Substitutions in an antibody Fv against a DUF1488 domain-containing protein

The starting design is an antibody Fv modelled against helices and loops of a DUF1488 domain-containing protein, which it meets mainly through its heavy chain.

Target: MPLTRGRIGGYDSERMAFGFTMLNGDQTVECQISDAAMDELAGTRGTPSIARQGQFVALRDVIEQIASGIFDSGPLVKGATIRIFTKHIPKQRS

Starting design: VH: QVQLVQSGAEVKKPGESLKISCKGSGYDFNLYYAGWVRQKPGKGLEWVGIIFLRFDDIRYSPSFQGLVTFSADKSSSTAYLQWSSLQASDTAIYYCARGGRGLLDIKFQVWGQGTTVTVSS VL: QSVLTQPPSASGTPGQRVTISCSGGSSNIGAGDVNWYQQLPATAPKLLIYNNNKRPSGVSDRFSGSKSGTSASLAISGLQSVDEADYFCAAIHFSSGYSLFGGGTKLTVL

Folding the sequences together gives this model.
Amino acid sequence: MPLTRGRIGGYDSERMAFGFTMLNGDQTVECQISDAAMDELAGTRGTPSIARQGQFVALRDVIEQIASGIFDSGPLVKGATIRIFTKHIPKQRS
Amino acid sequence: QVQLVQSGAEVKKPGESLKISCKGSGYDFNLYYAGWVRQKPGKGLEWVGIIFLRFDDIRYSPSFQGLVTFSADKSSSTAYLQWSSLQASDTAIYYCARGGRGLLDIKFQVWGQGTTVTVSS
Amino acid sequence: QSVLTQPPSASGTPGQRVTISCSGGSSNIGAGDVNWYQQLPATAPKLLIYNNNKRPSGVSDRFSGSKSGTSASLAISGLQSVDEADYFCAAIHFSSGYSLFGGGTKLTVL
């Protein structure tokens, strides 16, 4: 069952990632996308942290699809954060 | 050499359908998005939208939502722009352009020669 | 009406420096990079400046770009008659993720 949209979060400077949530029914699923993954997806470099929310909004549908794919690919420890890294960015669709 | 070659000029009547093409060569078509840009006679550039096979993403400018359809054929490295019912206001030159490797990489470094579409009764 | 505002025209004499402005907002120029395109008469646009201030290979160093806040500027130094063209800024509209073009500036070399 795919996740549904949650809330836009904020930038996490310690992890260098942008946070957001998704929903599995009533359960909130915490998510992050790393700077490197966001750069790969956006095709940009050196994006300042203050610009990451706008970038997330622009790419939100694609980022949420990736997060749903990670969620569906195996059981997560309850309360675990879904973390999107460059390895999760599609290399080529066939 | 990297290039985009577009289909030839079209003269149509209002209400007719049309599908124009943009064939990429010299690069891996699936790794870059294809963008479409309209230029009405004597006017500026207007973004129509993108199709990006790598991310399964199609985005239309709000002005074009519901008016055009994008598609692509991976095996022929060809992107398409299609109207189900042309209007006189669709008269313009339509450019395809190759963006970067990411969804927000709007550096259109490679451009097709343009396809002139004329819609008149 | 363009979300990115450019003056509709600009002019200069050979050898002068001319600037062309591009005004946007926090959800486009303020959030990301600006690119510039040159369109010579009856030709396809050509990428002139990308990522605010970078030149593609083959673009003269007479062309430079800058960005401050929600505005960007294209500068052309040592103006030449061959610079007579239309110039467009471009940026992402981050609330929607699609590209925006400015309305264009017609540069005349006097």
């Amino acid at each position: 069952m795919p996740l549904t949209r949650g809330r836009i979060g904020g930038y996490d400077s310690e992890r260098m990632a942008f946070g957001f949530t998704m929903l599995n029914g009533d359960q909130t699923v915490e998510c992050q996308i790393s700077d490197a993954a966001m750069d790969e997806l956006a095709g940009t470099r050196g994006t300042p942290s203050i610009a990451r929310q706008g970038q997330f909004v622009a790419l939100r549908d694609v980022i949420e699809q990736i997060a749903s794919g990670i969620f569906d690919s195996g059981p997560l420890v309850k309360g675990a954060t879904i973390r999107i890294f460059t390895k999760h960015i599609p290399k080529q669709r066939s | 050499q990297v290039q985009l070659v577009q289909s030839g000029a079209e003269v149509k009547k209002p209400g007719e359908s049309l599908k124009i093409s943009c064939k990429g060569s010299g690069y891996d078509f699936n790794l870059y998005y294809a963008g479409w840009v309209r230029q009405k006679p004597g006017k500026g550039l207007e973004w129509v939208g993108i199709i990006f096979l790598r991310f399964d993403d199609i985005r239309y400018s709000p002005s074009f939502q519901g008016l055009v359809t994008f598609s692509a054929d991976k095996s022929s490295s060809t992107a398409y722009l299609q109207w189900s019912s042309l209007q006189a206001s669709d008269t313009a030159i339509y450019y395809c352009a190759r963006g970067g490797r990411g969804l927000l990489d709007i550096k259109f470094q490679v451009w097709g020669q343009g396809t002139t579409v004329t819609v008149s009764s | 009406q363009s979300v990115l505002t450019q003056p509709p025209s600009a002019s200069g004499t050979p050898g002068q420096r001319v600037t062309i402005s591009c005004s946007g907002g926090s959800s486009n120029i303020g959030a990301g990079d600006v690119n510039w395109y040159q369109q010579l008469p009856a030709t396809a646009p050509k990428l002139l400046i990308y990522n605010n201030n970078k030149r593609p290979s083959g673009v003269s160093d007479r062309f430079s770009g800058s960005k401050s806040g929600t505005s960007a500027s294209l500068a052309i130094s040592g103006l030449q008659s061959v610079d007579e063209a239309d110039y467009f800024c471009a940026a992402i509209h981050f609330s929607s993720g699609y590209s925006l073009f400015g309305g264009g500036t017609k540069l005349t070399v006097l």

Numbering runs sequentially along each chain. In CDR-H3, heavy-chain Leu103, Leu104 and Asp105 form backbone hydrogen bonds with target Leu41 and Ala42. In CDR-H2, heavy-chain Arg54 pairs with target Glu40, and heavy-chain Phe55 lies against target Leu41, Ile89 and Pro90. In CDR-L3, light-chain Phe94 rests on a target helix. All structures and binding effects here come from computation, not measurement.

Trial 1. Q: Heavy-chain Phe52 has no stable target contact, Arg54 makes a salt bridge with target Glu40, and Phe55 covers a nonpolar patch. How does heavy-chain Phe52Asn + Arg54Phe + Phe55Tyr fare? A: It comes out far behind the starting design in the prediction, with no reliable placement on the target. Contacts therefore cannot show which substitution is responsible.

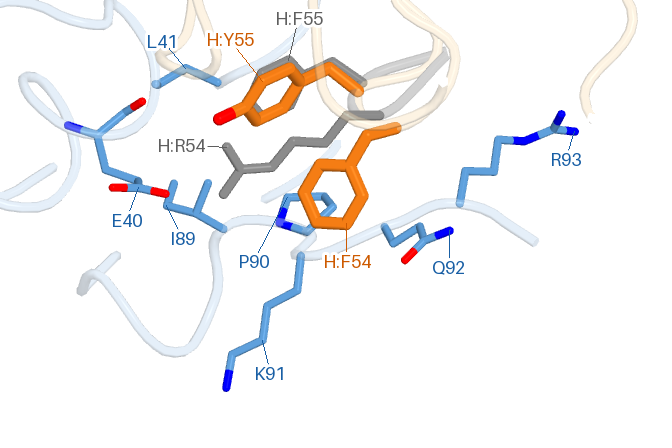
Heavy-chain Arg54Phe + Phe55Tyr is overlaid on the earlier pose near target Glu40, Leu41 and Pro90, with old side chains gray, new ones orange and target residues blue. Throughout, dashed lines are the polar contacts of just the one model drawn; the text goes by what most predictions agree on, which may be fewer bonds.

Trial 2. Q: Heavy-chain Arg54 pairs with target Glu40, heavy-chain Leu103 nestles among target Leu41, Leu59 and Val62, and light-chain Ser96 grazes target Ala58. What follows from heavy-chain Arg54Lys + Leu103Ile with light-chain Ser96Tyr? A: The prediction puts it far behind, and its binding position is uncertain. Altered side-chain shape or added bulk could be the cause, but no substitution is isolated.

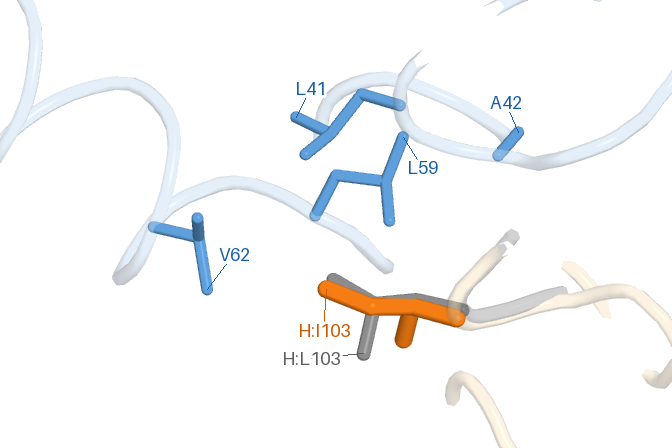
Heavy-chain Leu103Ile is shown with target Leu41, Ala42, Leu59 and Val62.

Trial 3. Q: Heavy-chain Arg59 hydrogen-bonds to the backbone of target Ala58, light-chain Ala31 makes no lasting contact, and light-chain Phe94 touches target Gly54 and Ala58. What about heavy-chain Arg59Val with light-chain Ala31Phe + Phe94Tyr? A: This variant falls far behind and cannot be placed with confidence. Valine cannot supply arginine's side-chain hydrogen bond, which may be part of the cost.

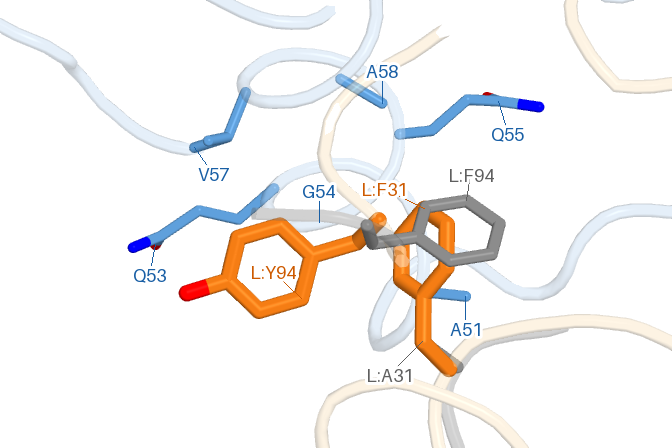
Light-chain Ala31Phe + Phe94Tyr is overlaid on the earlier pose beside target Ala51, Gly54, Gln55 and Ala58.

Trial 4. Q: Heavy-chain Leu31 brushes target Lys91, heavy-chain Leu104 contacts target Ala42, Ala58 and Leu59, and heavy-chain Asp105 meets target Ala42 and Gly43. Where does heavy-chain Leu31Ser + Leu104Ser + Asp105Ile land? A: Far behind in the prediction, so the starting design remains the running best. No dependable pose emerges. Small, polar serine may cover the nonpolar surface poorly, though the three effects cannot be separated.

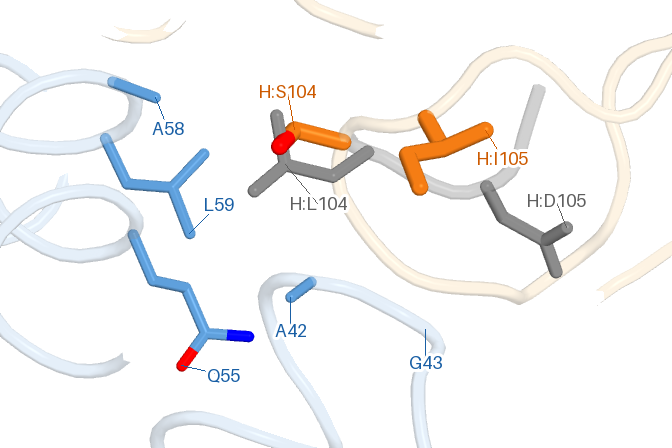
Heavy-chain Leu104Ser + Asp105Ile is overlaid on the earlier pose near target Ala42, Gly43, Ala58 and Leu59.

Trial 5. Q: Heavy-chain Asn30, in CDR-H1, leans on target Gln92. What does Asn30Pro do? A: It comes out ahead in the prediction and becomes the running best. The proline has no consistent target contact, so contacts do not explain the gain. Its ring restricts the backbone and may steady the loop.

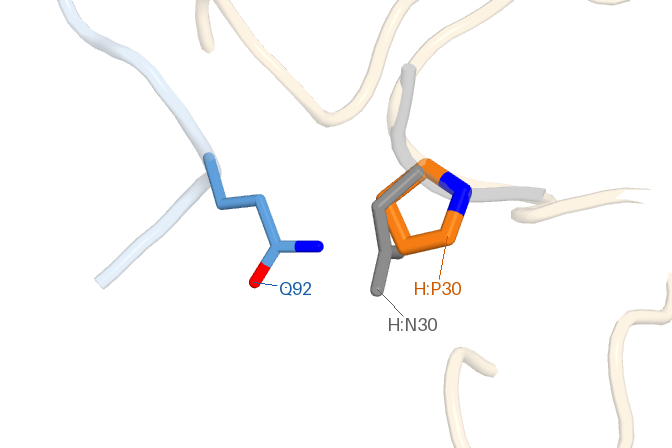
Heavy-chain Asn30Pro appears beside target Gln92.

Trial 6. Q: Heavy-chain Leu31 now touches target Gln92, heavy-chain Asp56 forms a salt bridge with target Arg93, and light-chain Phe94 lies on target Gly54 and Gln55. How does heavy-chain Leu31Asp + Asp56Asn with light-chain Phe94Leu compare? A: The prediction places it ahead, and all three substitutions carry forward. The aspartate still touches target Gln92, the salt bridge disappears, and the leucine retains only target Gly54. Light-chain Ser95 gains a backbone hydrogen bond with target Ala58, which may help, but the credit belongs to the set.

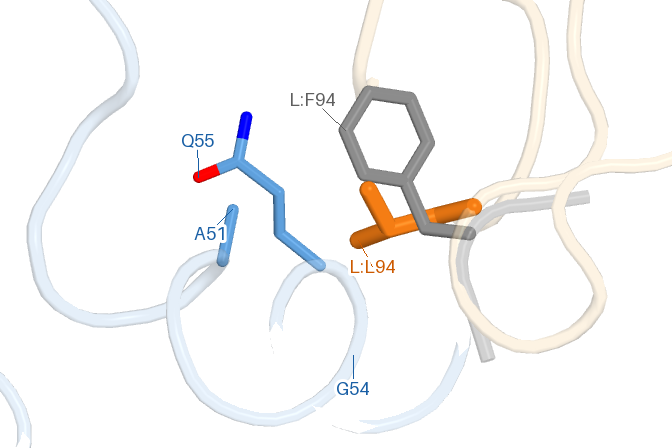
Light-chain Phe94Leu is shown with target Ala51, Gly54 and Gln55.

Trial 7. Q: Heavy-chain Asp31 touches target Gln92, while heavy-chain Leu104 and Asp105 bond to target Ala42, the leucine also covering target Ala58 and Leu59. What comes of heavy-chain Asp31Gln + Leu104Gln + Asp105Asn? A: It finishes far behind the running best. The backbone bonds to target Ala42 survive, and new hydrogen bonds reach target Gln55 and Gly43. However, target Ala58 loses its contacts with heavy-chain position 104 and light-chain Ser95, and heavy-chain Gln31 only skims the target. The added hydrogen bonds apparently fail to repay these losses.

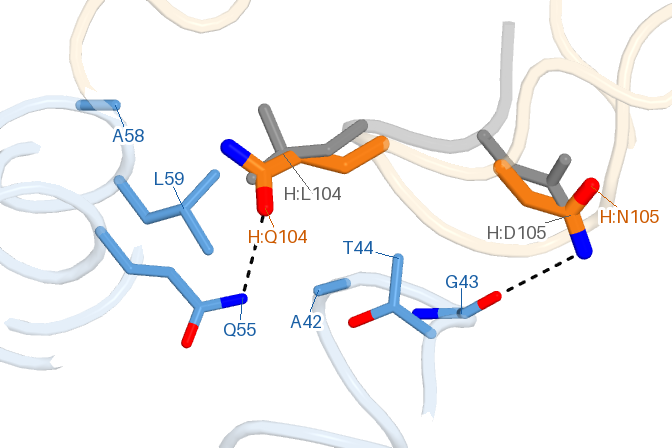
Heavy-chain Leu104Gln + Asp105Asn is drawn with target Ala42, Gly43, Gln55, Ala58 and Leu59.

Trial 8. Q: Heavy-chain Phe55 sits against target Leu41, Ile89 and Pro90. How does Phe55Met fare? A: In the prediction it drops far behind. Methionine keeps target Leu41 and Pro90 but misses Ile89, and neighbouring heavy-chain Arg54 loses its salt bridge. A rigid aromatic ring probably fills this site and supports the loop better than a flexible chain.

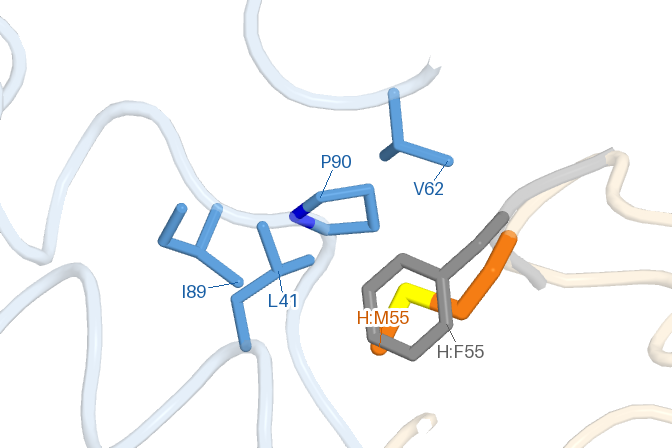
Heavy-chain Phe55Met appears among target Leu41, Val62, Ile89 and Pro90.

Trial 9. Q: Heavy-chain Arg54 pairs with target Glu40, hydrogen-bonds to the backbone of target Pro90 and touches target Gln92. What happens with Arg54Met? A: It comes out behind. Methionine keeps only a packing contact with target Pro90, and light-chain Ser95 loses its bond to target Ala58. The likely problem is giving up polar interactions with little in return.

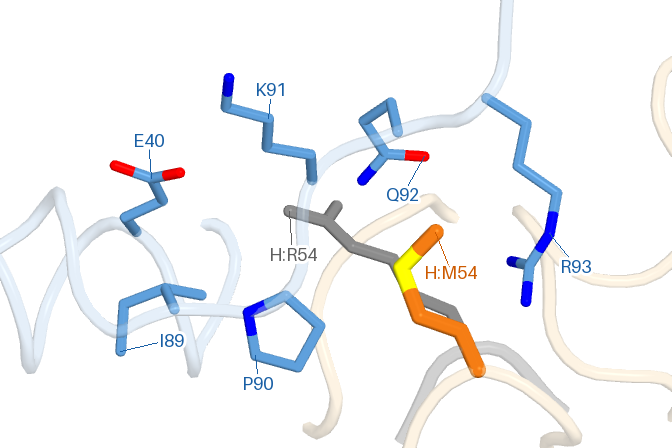
Heavy-chain Arg54Met is shown near target Glu40, Pro90 and Gln92.

Trial 10. Q: With heavy-chain Arg54 still engaging target Glu40, Pro90 and Gln92, what does Arg54Asp do? A: The variant ends far behind in the prediction, without a trustworthy pose. A short, negative side chain would probably be repelled by target Glu40 and offer little packing.

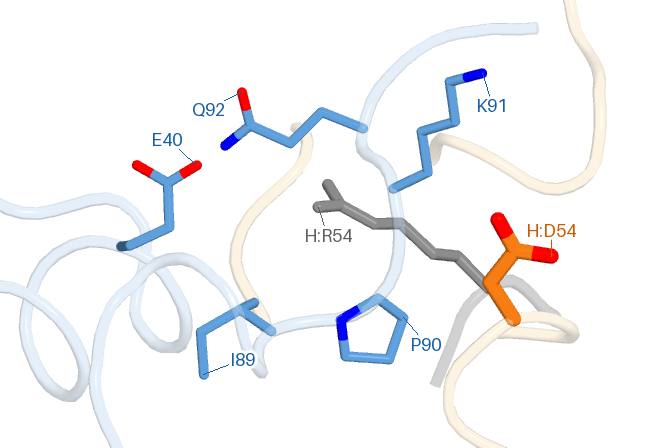
Heavy-chain Arg54Asp is drawn with target Glu40, Pro90 and Gln92.

Trial 11. Q: Heavy-chain Gly102 lightly skirts target Glu40 through Gly43, light-chain Leu94 touches target Gly54, and light-chain Ser96 grazes target Ala58. What about heavy-chain Gly102His with light-chain Leu94Ala + Ser96Gly? A: This set lands far behind, its placement unresolved. Histidine may crowd the close approach that glycine allows, although the light-chain substitutions could also contribute.

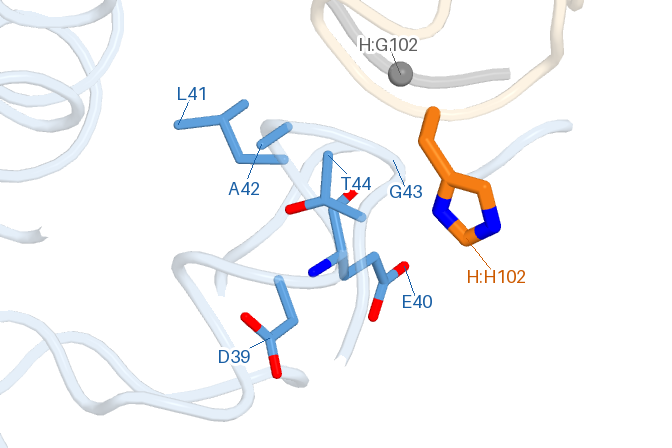
Heavy-chain Gly102His is overlaid on the earlier pose alongside target Asp39 through Thr44.

Trial 12. Q: Heavy-chain Gly102 and light-chain Ser96 make the same faint contacts, and heavy-chain Leu104 covers target Ala42, Ala58 and Leu59. How does heavy-chain Gly102Leu + Leu104Ile with light-chain Ser96Thr compare? A: The prediction leaves it far behind and gives no convincing pose. Crowding at the glycine site is again plausible, as is a poor fit for isoleucine, which branches nearer the backbone than leucine.

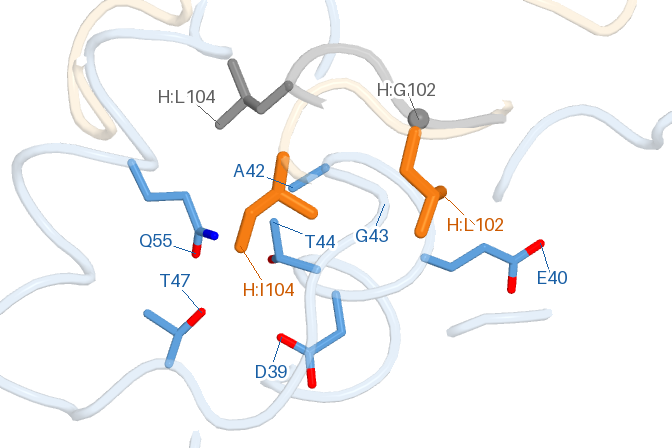
Heavy-chain Gly102Leu + Leu104Ile is overlaid on the earlier pose near target Glu40, Ala42, Gly43 and Gln55.

Trial 13. Q: Heavy-chain Asp57, in CDR-H2, rests against target Val62. What does Asp57Val bring? A: It moves ahead in the prediction and joins the running best. Valine only brushes target Val62, but heavy-chain Arg54, Leu104 and Asp105 gain packing against target Glu40, Gln55 and Gly43, respectively, while light-chain Ser95 loses its backbone bond. Removing a charge beside a nonpolar residue may let the interface settle.

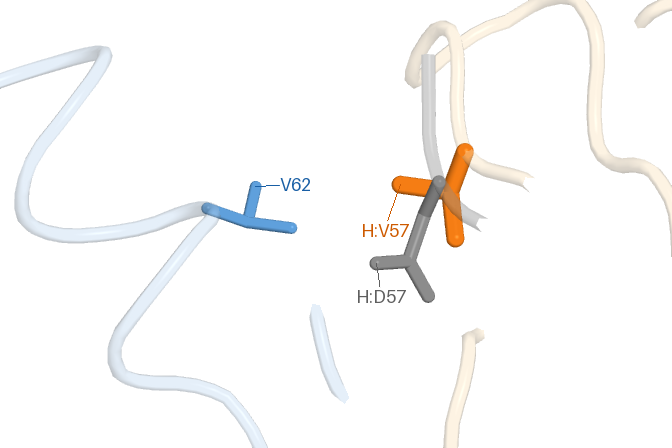
Heavy-chain Asp57Val appears beside target Val62.

Trial 14. Q: Heavy-chain Arg59 bonds to target Ala58, heavy-chain Leu103 engages target Leu41, Leu59 and Val62, and heavy-chain Asp105 meets target Ala42 and Gly43. Where does heavy-chain Arg59Leu + Leu103Ile + Asp105Asn land? A: Far behind the running best, with no reliable model of the complex. Losing arginine's hydrogen bond or reshaping the leucine could matter, but neither is tested alone.

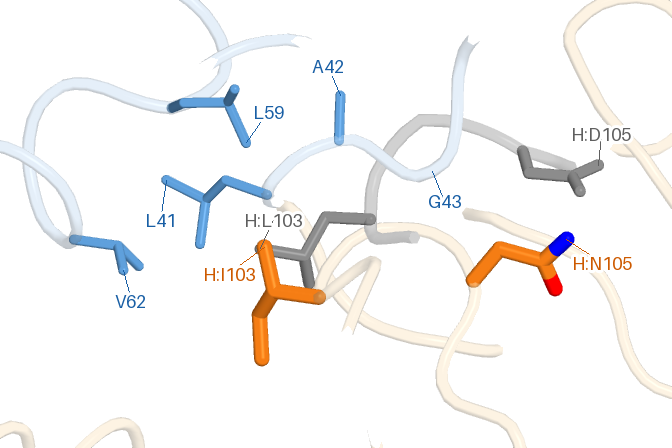
Heavy-chain Leu103Ile + Asp105Asn is shown with target Leu41, Ala42, Gly43, Leu59 and Val62.

Trial 15. Q: Heavy-chain Arg54 engages target Glu40, Pro90 and Gln92, heavy-chain Phe55 covers target Leu41, Ile89 and Pro90, and light-chain Leu94 touches target Gly54. How does heavy-chain Arg54Phe + Phe55Tyr with light-chain Leu94Phe fare? A: It comes out ahead in the prediction and becomes the running best. The salt bridge is gone, but heavy-chain Phe54 lies against target Pro90 and Gln92, heavy-chain Tyr55 meets target Leu41 and Val62, and light-chain Phe94 spreads over target Thr44, Thr47, Ala51 and Gln55. Heavy-chain Asp31 and Arg101 gain backbone hydrogen bonds to target Gln92. Together these contacts may outweigh the lost charge pair. The same heavy-chain pair appears in trial 1, so the contrast presumably reflects heavy-chain Phe52Asn there or the substitutions adopted since.

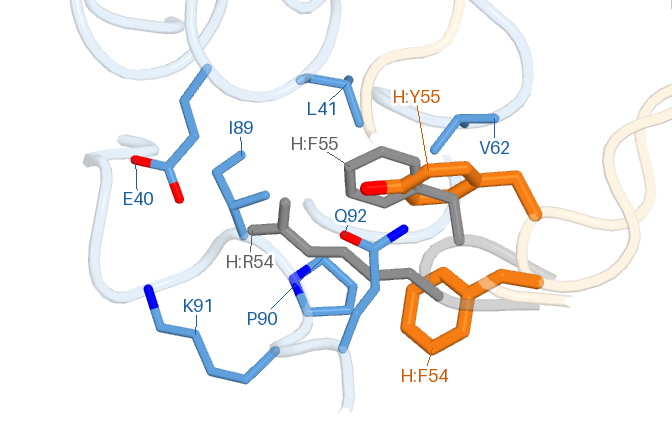
Heavy-chain Arg54Phe + Phe55Tyr is drawn with target Glu40, Leu41, Val62, Pro90 and Gln92.

Trial 16. Q: Light-chain Phe94 now covers target Thr44, Thr47, Ala51 and Gln55. What follows from Phe94Asn? A: The two designs come out about level, and phenylalanine stays. Asparagine hydrogen-bonds to the backbone of target Ala51 and Gln55, while light-chain Ser95 gains a backbone bond with target Gly54. Polar contacts seem to make up for the ring's packing.

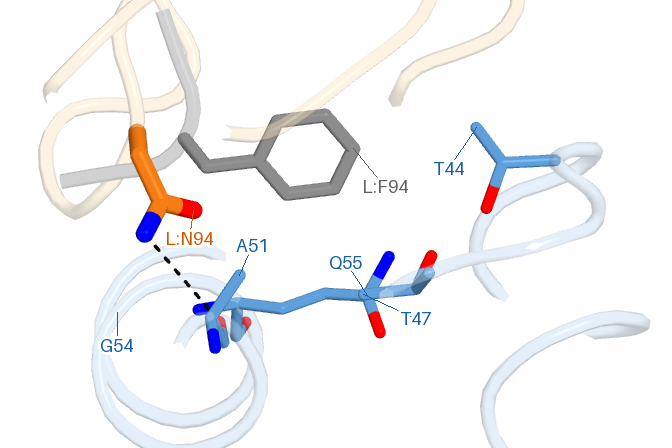
Light-chain Phe94Asn appears with target Thr44, Thr47, Ala51, Gly54 and Gln55.

Trial 17. Q: Heavy-chain Ala34, in CDR-H1, has no regular contact with the target. What does Ala34Val do? A: The prediction is essentially unchanged, and the substitution is not kept. Valine also stays off the target, and the contact shifts elsewhere appear to have little net effect.

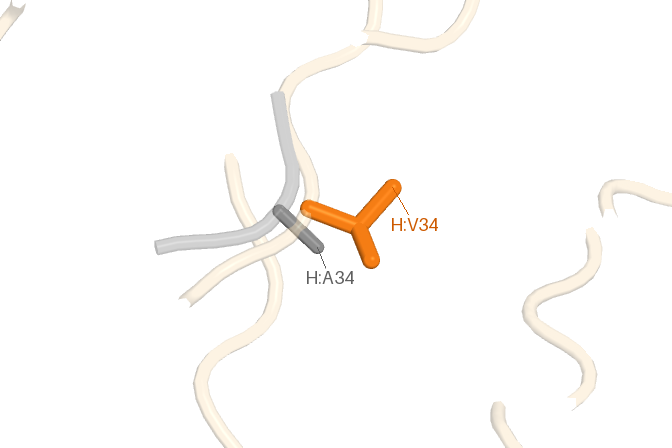
Heavy-chain Ala34Val is shown with no target residue near enough to draw.

Trial 18. Q: Heavy-chain Ile106, in CDR-H3, makes no lasting target contact. How does Ile106His compare? A: It finishes roughly even with the running best, which stays as it is. Heavy-chain Phe54 picks up target Lys91, but histidine itself does not engage the target, probably explaining the tolerance.

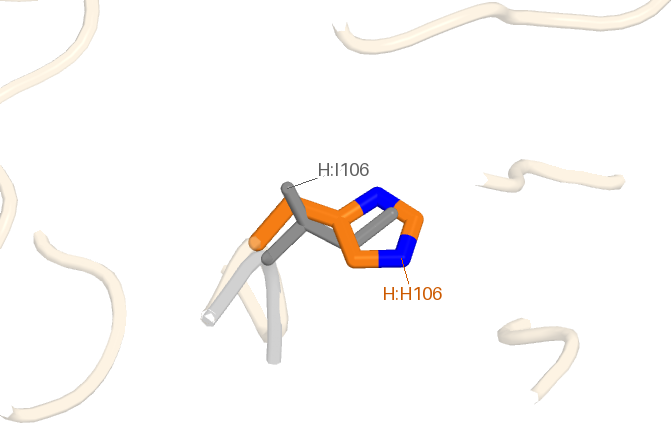
Heavy-chain Ile106His is shown without target residues, none being close enough.

The overall best is the design from trial 15, which comes out far ahead of the start in the prediction. It carries heavy-chain Asn30Pro + Leu31Asp + Arg54Phe + Phe55Tyr + Asp56Asn + Asp57Val, with the light chain back at its starting sequence, and its interface is modelled with confidence.

Final design: VH: QVQLVQSGAEVKKPGESLKISCKGSGYDFPDYYAGWVRQKPGKGLEWVGIIFLFYNVIRYSPSFQGLVTFSADKSSSTAYLQWSSLQASDTAIYYCARGGRGLLDIKFQVWGQGTTVTVSS VL: QSVLTQPPSASGTPGQRVTISCSGGSSNIGAGDVNWYQQLPATAPKLLIYNNNKRPSGVSDRFSGSKSGTSASLAISGLQSVDEADYFCAAIHFSSGYSLFGGGTKLTVL

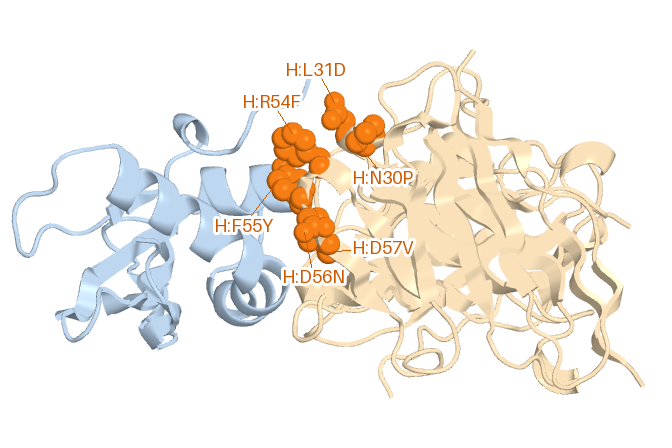
The whole final complex shows the target in pale blue, the binder in pale orange and side chains that differ from the start as orange spheres.

The predictions favor a CDR-H3 whose backbone bonds to target Leu41 and Ala42, with heavy-chain Leu103 and Leu104 covering the nonpolar surface around target Ala58, Leu59 and Val62. Heavy-chain Gly102, Asp105 and Arg59 are also best retained, although all five positions are changed only in combinations.

Heavy-chain position 55 favors an aromatic ring. Heavy-chain position 54 suits arginine paired with target Glu40, or phenylalanine against target Pro90 and Gln92 in the final combination. Light-chain position 94 accepts either aromatic packing or asparagine's hydrogen bonds. At the edges, the predictions favor heavy-chain Pro30 and Val57. In the final model, heavy-chain Asp31 and Arg101 hold the target's tail from Gln92 to Ser94, and light-chain Asp33 pairs with target Arg45.

The predictions argue against methionine at heavy-chain position 54 or 55 and against aspartate facing target Glu40. With less certainty, they also discourage bulk at heavy-chain position 102, isoleucine in place of either CDR-H3 leucine, and polar side chains at heavy-chain position 104.